# Tuning a nanobody against a metallo-beta-lactamase domain protein

The target is a metallo-beta-lactamase domain-containing protein from the TACK group of archaea; the sequence here may be a single domain of it. The site consists of strands and loops, mostly near the C-terminus.

Target sequence: MSIETKTPGENEILFTWFNRYSGVTIKTPSKTLVIDPVDVKPKEFKKVDVVLITHEHYDHLDPFIISELHKLTQCDLVADPTSADRLRNTIPSEKLHAIQPGLELKFGEVSVKAEKSNHPPAATPVTYIITSEDGVKVFHTADSLPFPEMAAIGEREKPDVVFCTVGIAPGASPEKGVEIAKLTKPKIAVPYHASSLTELERFAELLGKEMPSINCLIAENGKIYQVSKKA

Starting nanobody: QLQLVESGGGLVQAGGSMRLSCAASGTVNPLLMGWHRQAPGKQRELVARIENGVTNYDDSVKGRFTISRDNTKNTVYLQMNSLKVEDTAVYYCAASFVTALDGSPIFLYWGQGTQVTVSS

Folding the sequences together gives this model.
Amino acid sequence: MSIETKTPGENEILFTWFNRYSGVTIKTPSKTLVIDPVDVKPKEFKKVDVVLITHEHYDHLDPFIISELHKLTQCDLVADPTSADRLRNTIPSEKLHAIQPGLELKFGEVSVKAEKSNHPPAATPVTYIITSEDGVKVFHTADSLPFPEMAAIGEREKPDVVFCTVGIAPGASPEKGVEIAKLTKPKIAVPYHASSLTELERFAELLGKEMPSINCLIAENGKIYQVSKKA
Amino acid sequence: QLQLVESGGGLVQAGGSMRLSCAASGTVNPLLMGWHRQAPGKQRELVARIENGVTNYDDSVKGRFTISRDNTKNTVYLQMNSLKVEDTAVYYCAASFVTALDGSPIFLYWGQGTQVTVSS
């Protein structure tokens, strides 16, 4: 089953994690958003309203894939300043939105808010909070390590889902991913950005011991999940 | 986040009927609800589940048990008819606000269980 063939109902979203990094599709009742699309075939995406880029590294930004996705879907592009600059000759200026921590954009009733990222190798990295038209909140942390301000973000936003970095990026580990979950306190934590199932399982084991009140979902690549929020 | 409270268990004669209830309360809307049971000395097993009106049953209870849900109360029921001594178990309500679209059940929340004892 493809995420393209199902529309979530009131107070629901769909998501899928489609690569080993931070590539996530989120579908709301009215919008489809794709974050950090690399290692994908652009033609597999039928409808994309917004593409989000967290930073300029090649496992998050592929300008060829972005160009093809935009040609196929006419999507808007939201990106950190460095990535946006690299796309300025590829994406029409009216469709390209540079975003910084603290800024928020609306696409219909869906909100995209950038937050701080702790990823020193990148020039201007961001993380994203996506809020559906019904208030379902997803915090996508990409390559960020935990940082103290995540607690304030978690308290303010009360995310339903947080994607927690568990590997690959410098300094990342299952232990650091659990720290993200503990700071942000989502209803469900999803480990991603991982080199192996072992890192995902270690995250789940640690989270279960340290914060059993936070649910963990080990997502399978390409599998589609539906999340509901009480109205 | 989500709390599950079972009720309705107890002692019943073989051939009798019993209805279990599970009220869900909290800040999430459970997409999937279901019942598991654990007999003495056995592993916990899925008995019945309901998601978006679609039901599924273990073969051992098909035709005898019916799962239903009142979405306005976020309450799930298990109607158990033609009870057998083998149905004796602790019955657990389970739920999730996350489901997989391929039909794989994901149960994130569990109740404390209610004892059902079927006497011969």
């Amino acid at each position: 089953m493809s995420i393209e063939t199902k529309t979530p109902g009131e107070n629901e979203i769909l998501f899928t994690w489609f690569n080993r990094y931070s590539g996530v599709t989120i579908k709301t009742p009215s919008k489809t958003l794709v974050i950090d699309p690399v290692d994908v075939k652009p033609k597999e995406f039928k409808k994309v309203d917004v593409v989000l880029i967290t930073h300029e590294h090649y496992d998050h930004l592929d300008p060829f894939i972005i160009s093809e996705l935009h040609k196929l879907t006419q999507c808007d592009l939201v990106a950190d300043p460095t990535s946006a600059d690299r796309l300025r000759n590829t994406i029409p200026s009216e469709k390209l939105h540079a975003i910084q921590p603290g800024l928020e954009l609306k696409f219909g009733e869906v909100s995209v808010k950038a937050e701080k990222s702790n990823h020193p190798p990148a020039a201007t990295p961001v993380t994203y909070i996506i809020t559906s038209e019904d208030g379902v909140k997803v915090f996508h942390t990409a390559d960020s390590l935990p940082f103290p301000e995540m607690a304030a973000i978690g308290e303010r936003e009360k995310p339903d889902v947080v994607f927690c970095t568990v590997g690959i990026a410098p300094g990342a580990s299952p232990e650091k991913g659990v720290e993200i979950a503990k700071l942000t306190k989502p209803k469900i934590a999803v480990p991603y950005h991982a080199s192996s199932l072992t890192e995902l399982e270690r995250f789940a084991e640690l989270l279960g011991k340290e914060m059993p009140s936070i649910n963990c979902l080990i997502a399978e690549n390409g599998k589609i999940y539906q999340v509901s929020k009480k109205a | 986040q989500l709390q599950l409270v079972e009720s309705g268990g107890g002692l019943v004669q073989a051939g009798g009927s019993m209805r279990l209830s599970c009220a869900a309360s909290g800040t999430v809307n459970p997409l999937l609800m279901g019942w598991h049971r654990q007999a003495p000395g056995k592993q916990r097993e899925l008995v019945a589940r309901i998601e978006n009106g679609v039901t599924n049953y273990d073969d051992s209870v098909k035709g005898r048990f019916t799962i239903s849900r009142d979405n306005t109360k976020n309450t799930v029921y298990l109607q158990m008819n033609s009870l057998k001594v083998e149905d004796t178990a602790v019955y657990y309500c389970a739920a999730s606000f996350v489901t997989a679209l391929d039909g794989s059940p994901i149960f994130l929340y569990w109740g404390q269980g209610t004892q059902v004892t079927v006497s011969s």

All structures and outcomes here are computed, not measured, and real binding may differ. Numbering runs sequentially along each chain, without an antibody scheme. Each variant is built on and compared with the template, the best design so far.

## L31→M and L101→W

What happens with methionine at 31 in CDR1 and tryptophan at 101 in CDR3?

Prediction: The variant ranks far lower. In the template, L31 rests on target Q226, V227 and S228, while L101 fits against target K6, L14 and I224 and shares a backbone hydrogen bond with I224. The variant has no reliable placement. Tryptophan may be too bulky, though neither substitution is tested alone.

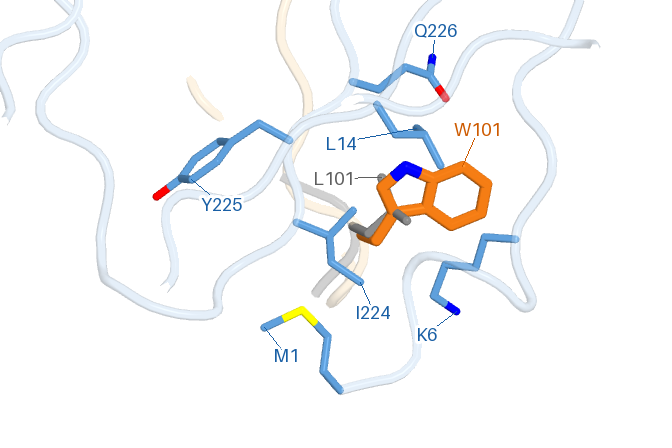
L101→W beside target K6, L14 and I224, with the old side chain gray, the new one orange and target residues blue. In every panel, a dashed line is a polar contact in that particular model; the text counts only contacts that most of the models share.

## N29→Y, F97→W and V98→S

How do tyrosine at 29, tryptophan at 97 and serine at 98 fare?

Prediction: Computed binding drops sharply. Binder N29 hydrogen-bonds to target S228, and F97 and V98 together cover target I188 and V227. The new contacts are uncertain, but a larger ring beside a small polar serine plausibly fits this hydrophobic patch poorly.

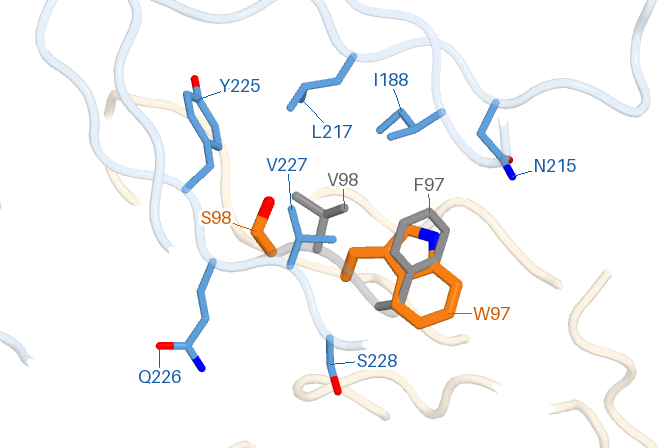
F97→W and V98→S, overlaid on the template's pose, near target I188, Y225 and V227.

## F97→N and D102→G

What follows from asparagine at 97 and glycine at 102?

Prediction: The modelled interaction gets weaker. The template's F97 lies against target K187, I188 and V227, and its D102 forms a salt bridge with target K223. No dependable pose emerges; losing the ring, the negative charge or both could be responsible.

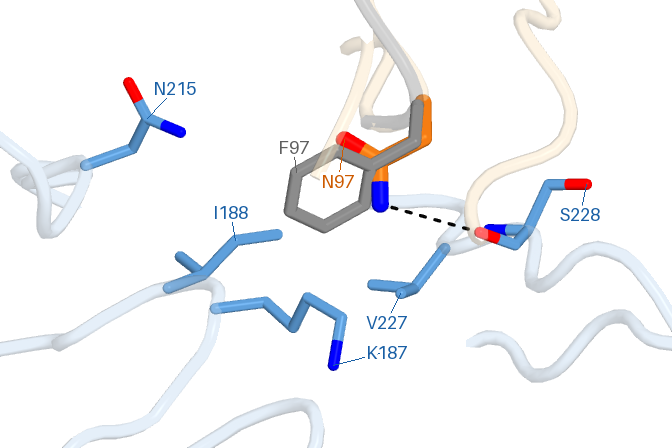
F97→N near target K187, I188 and V227.

## F97→L, L101→V and S104→Q

What if CDR3 takes leucine at 97, valine at 101 and glutamine at 104?

Prediction: The calculation strongly disfavors this variant, and its position on the target is unresolved. Smaller side chains may underfill the spaces that F97 and L101 occupy, while glutamine may be too long to reproduce the hydrogen bond from S104 to target K223.

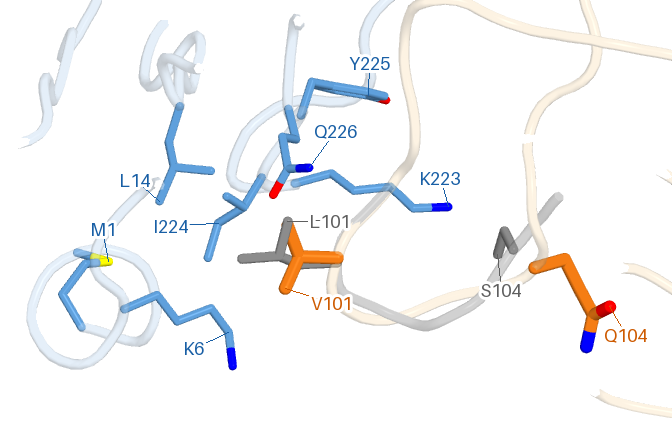
L101→V and S104→Q near target L14, K223 and I224.

## G26→R, V28→T and F97→R

How does the site respond to arginines at 26 and 97, with threonine at 28?

Prediction: This set is predicted to weaken binding greatly. The backbone of binder G26 hydrogen-bonds to target K230, and V28 and F97 both touch target K187. The variant cannot be placed with confidence, but added positive charge may be repelled by these lysines.

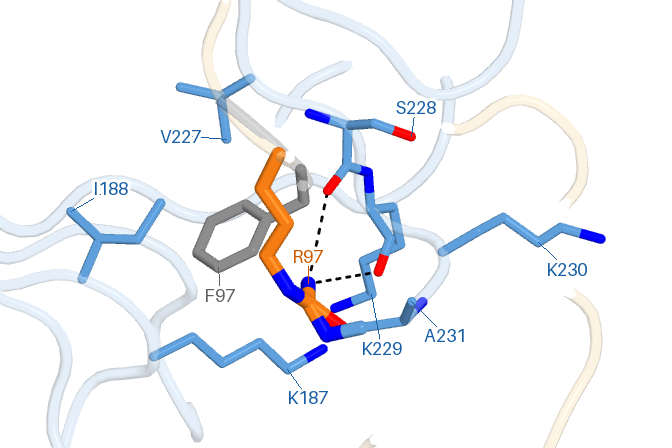
F97→R near target K187, I188 and V227.

## L31→K and T99→I

What do lysine at 31 and isoleucine at 99 do?

Prediction: Computed binding goes up, and this variant becomes the template. K31 gives up leucine's contacts with target Q226 and V227, stays against S228 and forms a salt bridge with target E12. I99 keeps threonine's backbone hydrogen bond to target Q226 and adds packing against that residue. Binder N29 loses its hydrogen bond to target S228. The charge pair, the added packing or both may account for the gain.

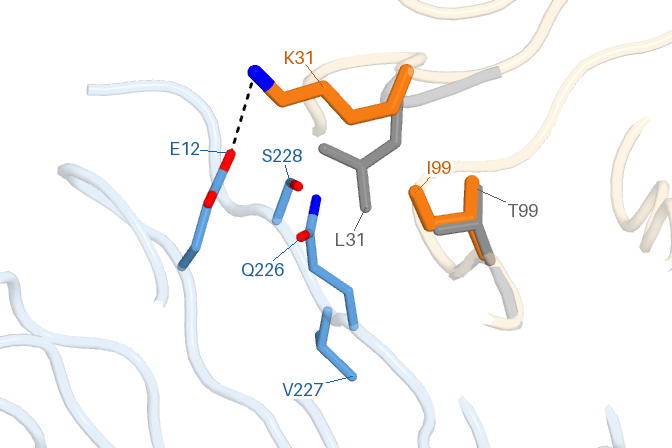
L31→K and T99→I near target E12, Q226 and S228.

## I106→L

What comes of swapping isoleucine at 106 for its isomer, leucine?

Prediction: The variant ranks lower. Both side chains touch target L217 and Y225, and binder V98 even gains contact with target V227. The contacts do not explain the decline.

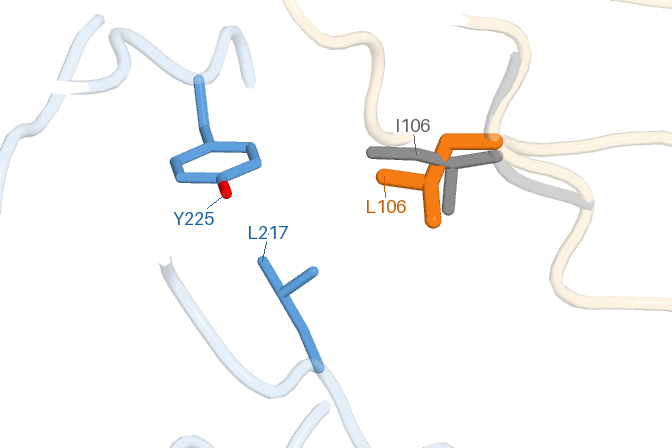
I106→L beside target L217 and Y225.

## N29→L, E51→R and A100→P

How do leucine at 29, arginine at 51 in CDR2 and proline at 100 perform?

Prediction: The modelled interaction becomes much weaker, with no trustworthy pose. In the template, N29 only grazes the target's tail, E51 makes no lasting contact, and A100 sits on target Y225. Binder residues 99 and 101 pair with the target's backbone, so a rigid proline between them could distort that pairing.

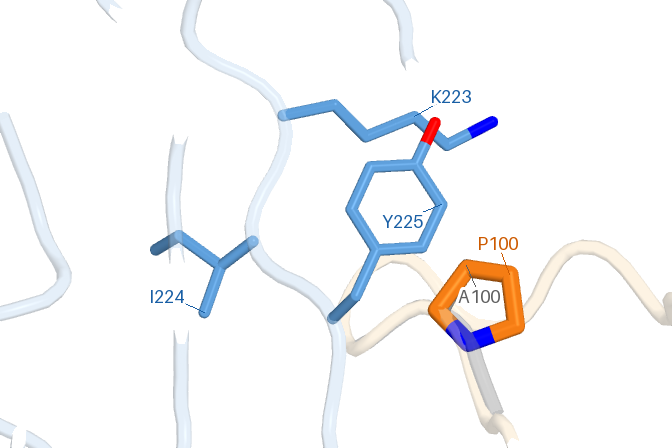
A100→P near target K223, I224 and Y225.

## N29→L and A100→P

What if leucine at 29 and proline at 100 come without the arginine?

Prediction: Computed binding again falls steeply. The pose remains uncertain, so E51→R is not needed for the loss. Replacing the alanine against target Y225 seems a likelier cause than replacing the loosely engaged N29.

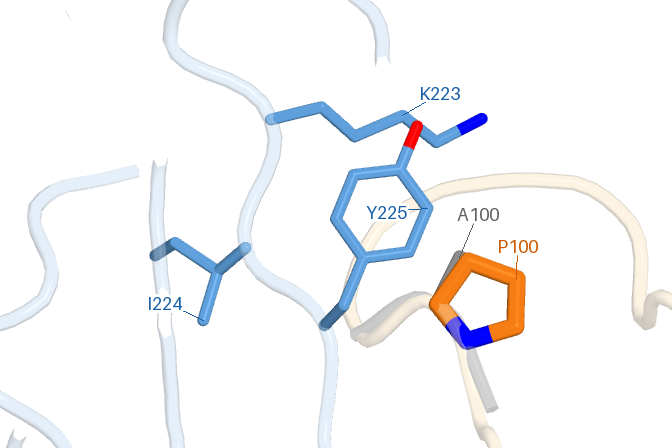
A100→P beside target I224 and Y225.

## V28→I, N29→L and A100→P

What does isoleucine at 28 do alongside leucine at 29 and proline at 100?

Prediction: This variant ranks far below the template. Isoleucine adds a carbon to the side chain resting on target K187, but the model still finds no convincing arrangement. Proline remains the main suspect.

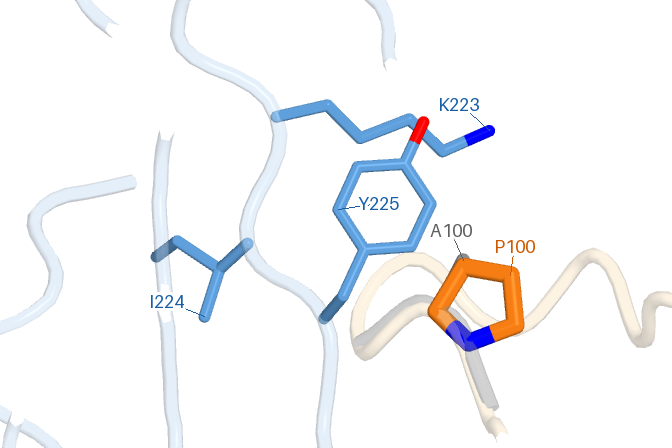
A100→P with target residues K223 to Y225.

## V28→Q, I106→Y and L108→H

How do glutamine at 28, tyrosine at 106 and histidine at 108 compare?

Prediction: They are heavily disfavored by the calculation. Binder V28 contacts target K187, I106 covers target L217 and Y225, and L108 meets target I188 and N215. The replacements have no dependable contacts, perhaps because they bring polar groups and rings where aliphatic side chains fit.

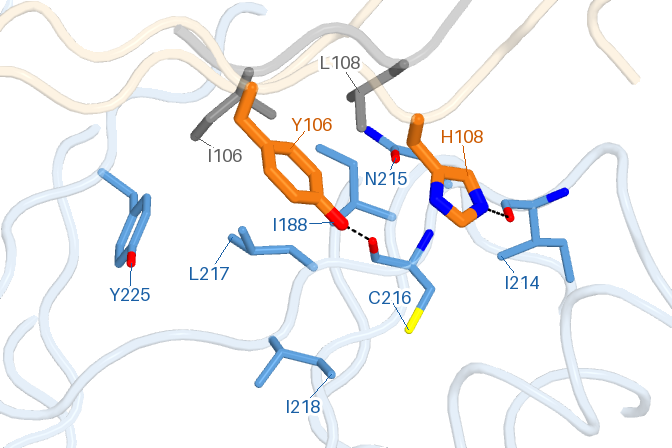
I106→Y and L108→H near target I188, N215, L217 and Y225.

## T27→S, K31→V and I106→T

What results from serine at 27, valine at 31 and threonine at 106?

Prediction: Computed binding is about unchanged, and the template stays. Binder position 27 still only brushes target K230. V31 keeps contact with target S228 but loses the salt bridge to E12, and T106 keeps target Y225 but loses L217. The salt bridge therefore looks dispensable, unless the substitutions offset one another.

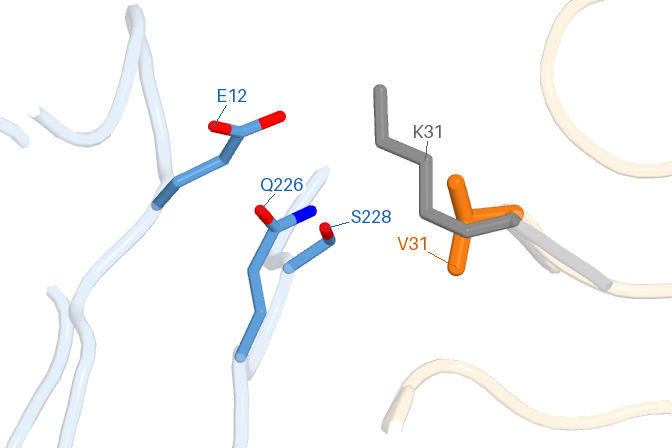
K31→V near target E12, Q226 and S228.

## V28→I, N29→L and F107→W

What happens when isoleucine at 28 and leucine at 29 come with tryptophan at 107?

Prediction: The modelled interaction gets stronger, and all three substitutions enter the template. I28 keeps valine's contact with target K187, and L29 settles against target K230, which asparagine only skimmed. W107, like phenylalanine, has no persistent target contact, while binder V98 gains contact with target I188. No single substitution can be credited, but the result further implicates A100→P in the earlier losses.

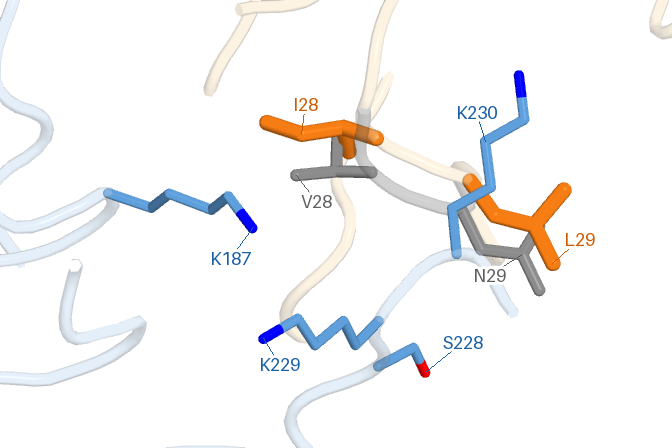
V28→I and N29→L near target K187 and K230.

## E51→R and A100→P

How do arginine at 51 and proline at 100 fare on this template?

Prediction: The pair is predicted to weaken binding severely. E51 has no steady target partner to lose, whereas A100 lies on target Y225. As with every variant carrying P100, the pose is unresolved, consistent with a disturbed CDR3 backbone.

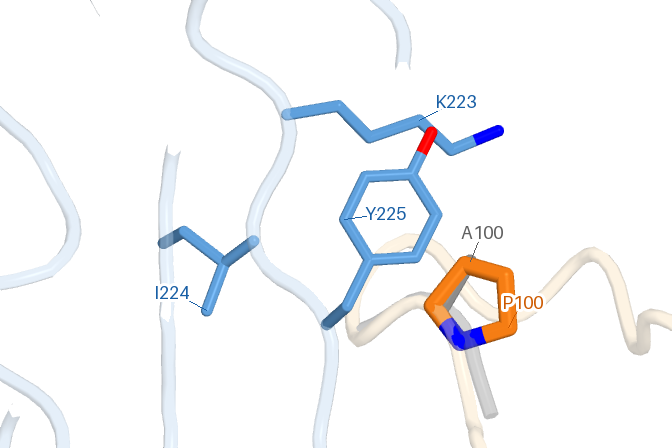
A100→P alongside target K223, I224 and Y225.

## G26→Q and A100→Q

What about glutamine at both 26 and 100?

Prediction: The variant ranks much lower and lacks a reliable pose. Both original residues are small: G26 bonds through its backbone to target K230, and A100 presses on target Y225. Glutamine may crowd position 100 or restrict a conformation that glycine allows.

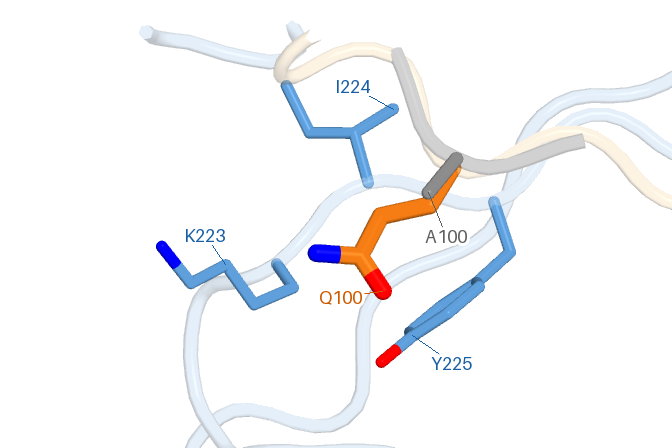
A100→Q near target K223, I224 and Y225.

## I106→H and L108→Q

What is the effect of histidine at 106 and glutamine at 108?

Prediction: Computed binding goes down a long way. In the template, I106 leans on target Y225, and L108 on target I188 and N215. The new arrangement is uncertain, but polar replacements probably suit this largely hydrophobic surface poorly. Since threonine was tolerated at 106, ring bulk there or the loss of L108 may matter most.

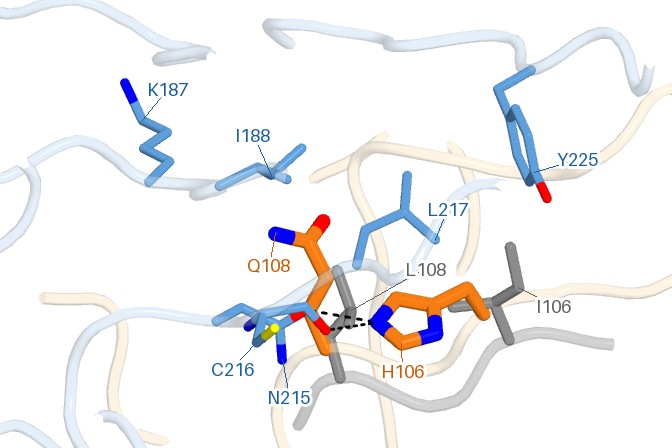
I106→H and L108→Q near target I188, N215 and Y225.

## P30→L

What does replacing proline with leucine at 30 do?

Prediction: The substitution is favored by the calculation and joins the template. Neither residue holds a steady contact with the target. Elsewhere, binder I106 gains packing on target L217 and Y109 on target N215, while G26 loses its hydrogen bond to target K230 and V98 its contact with target I188. These trades do not clearly explain the gain; removing proline may let CDR1 settle differently.

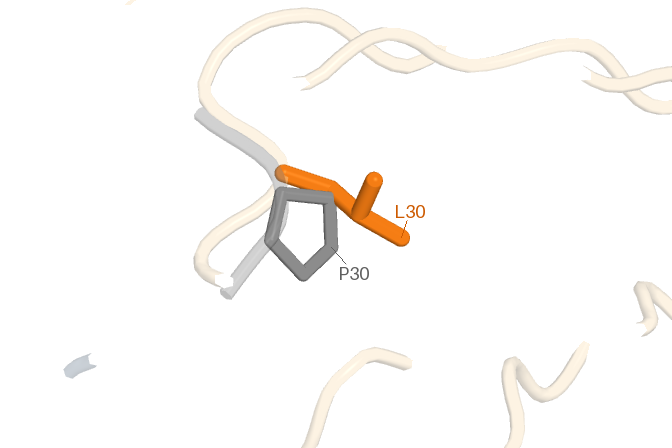
P30→L, with no target residue close enough to be drawn.

## The resulting design

The best design carries V28→I, N29→L, P30→L, L31→K, T99→I and F107→W. It ranks far higher than the start, and its interface is predicted with confidence.

Final nanobody: QLQLVESGGGLVQAGGSMRLSCAASGTILLKLMGWHRQAPGKQRELVARIENGVTNYDDSVKGRFTISRDNTKNTVYLQMNSLKVEDTAVYYCAASFVIALDGSPIWLYWGQGTQVTVSS

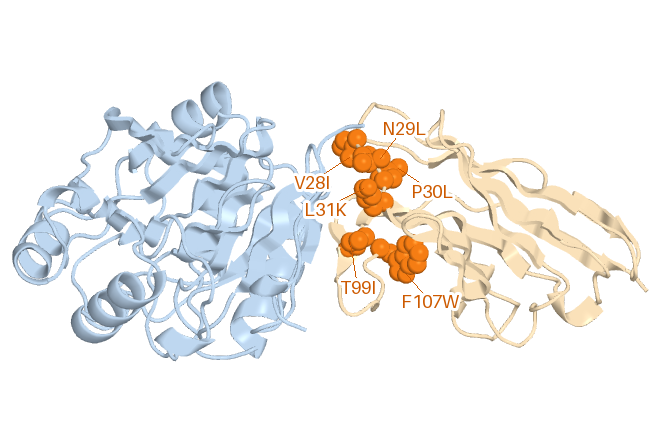
The final complex, with the target pale blue, the binder pale orange and the substituted side chains as orange spheres.

## What this target wants from a binder

The predictions favor a CDR3 that runs along the target's C-terminal strand, with binder positions 97, 99 and 101 making backbone hydrogen bonds to target S228, Q226 and I224. Around that pairing they favor fitted hydrophobic side chains: phenylalanine at 97, valine at 98, isoleucine at 99, a small alanine at 100 and leucine at 101. Binder I106 and L108 extend this cover to target L217, Y225 and I188. On the polar side, binder D102 and S104 engage target K223, and Y109 hydrogen-bonds to target N215.

In CDR1, the favored design has aliphatic residues at 28 to 30 and a lysine at 31 that reaches target E12, though that charge pair appears optional.

The predictions disfavor variants that replace F97 or L101, put proline or glutamine at 100, or place polar residues at both 106 and 108. Even leucine at 106 ranks lower. Most of these lessons come from combined substitutions, so they are firmer for the CDR3 segment as a whole than for any one residue.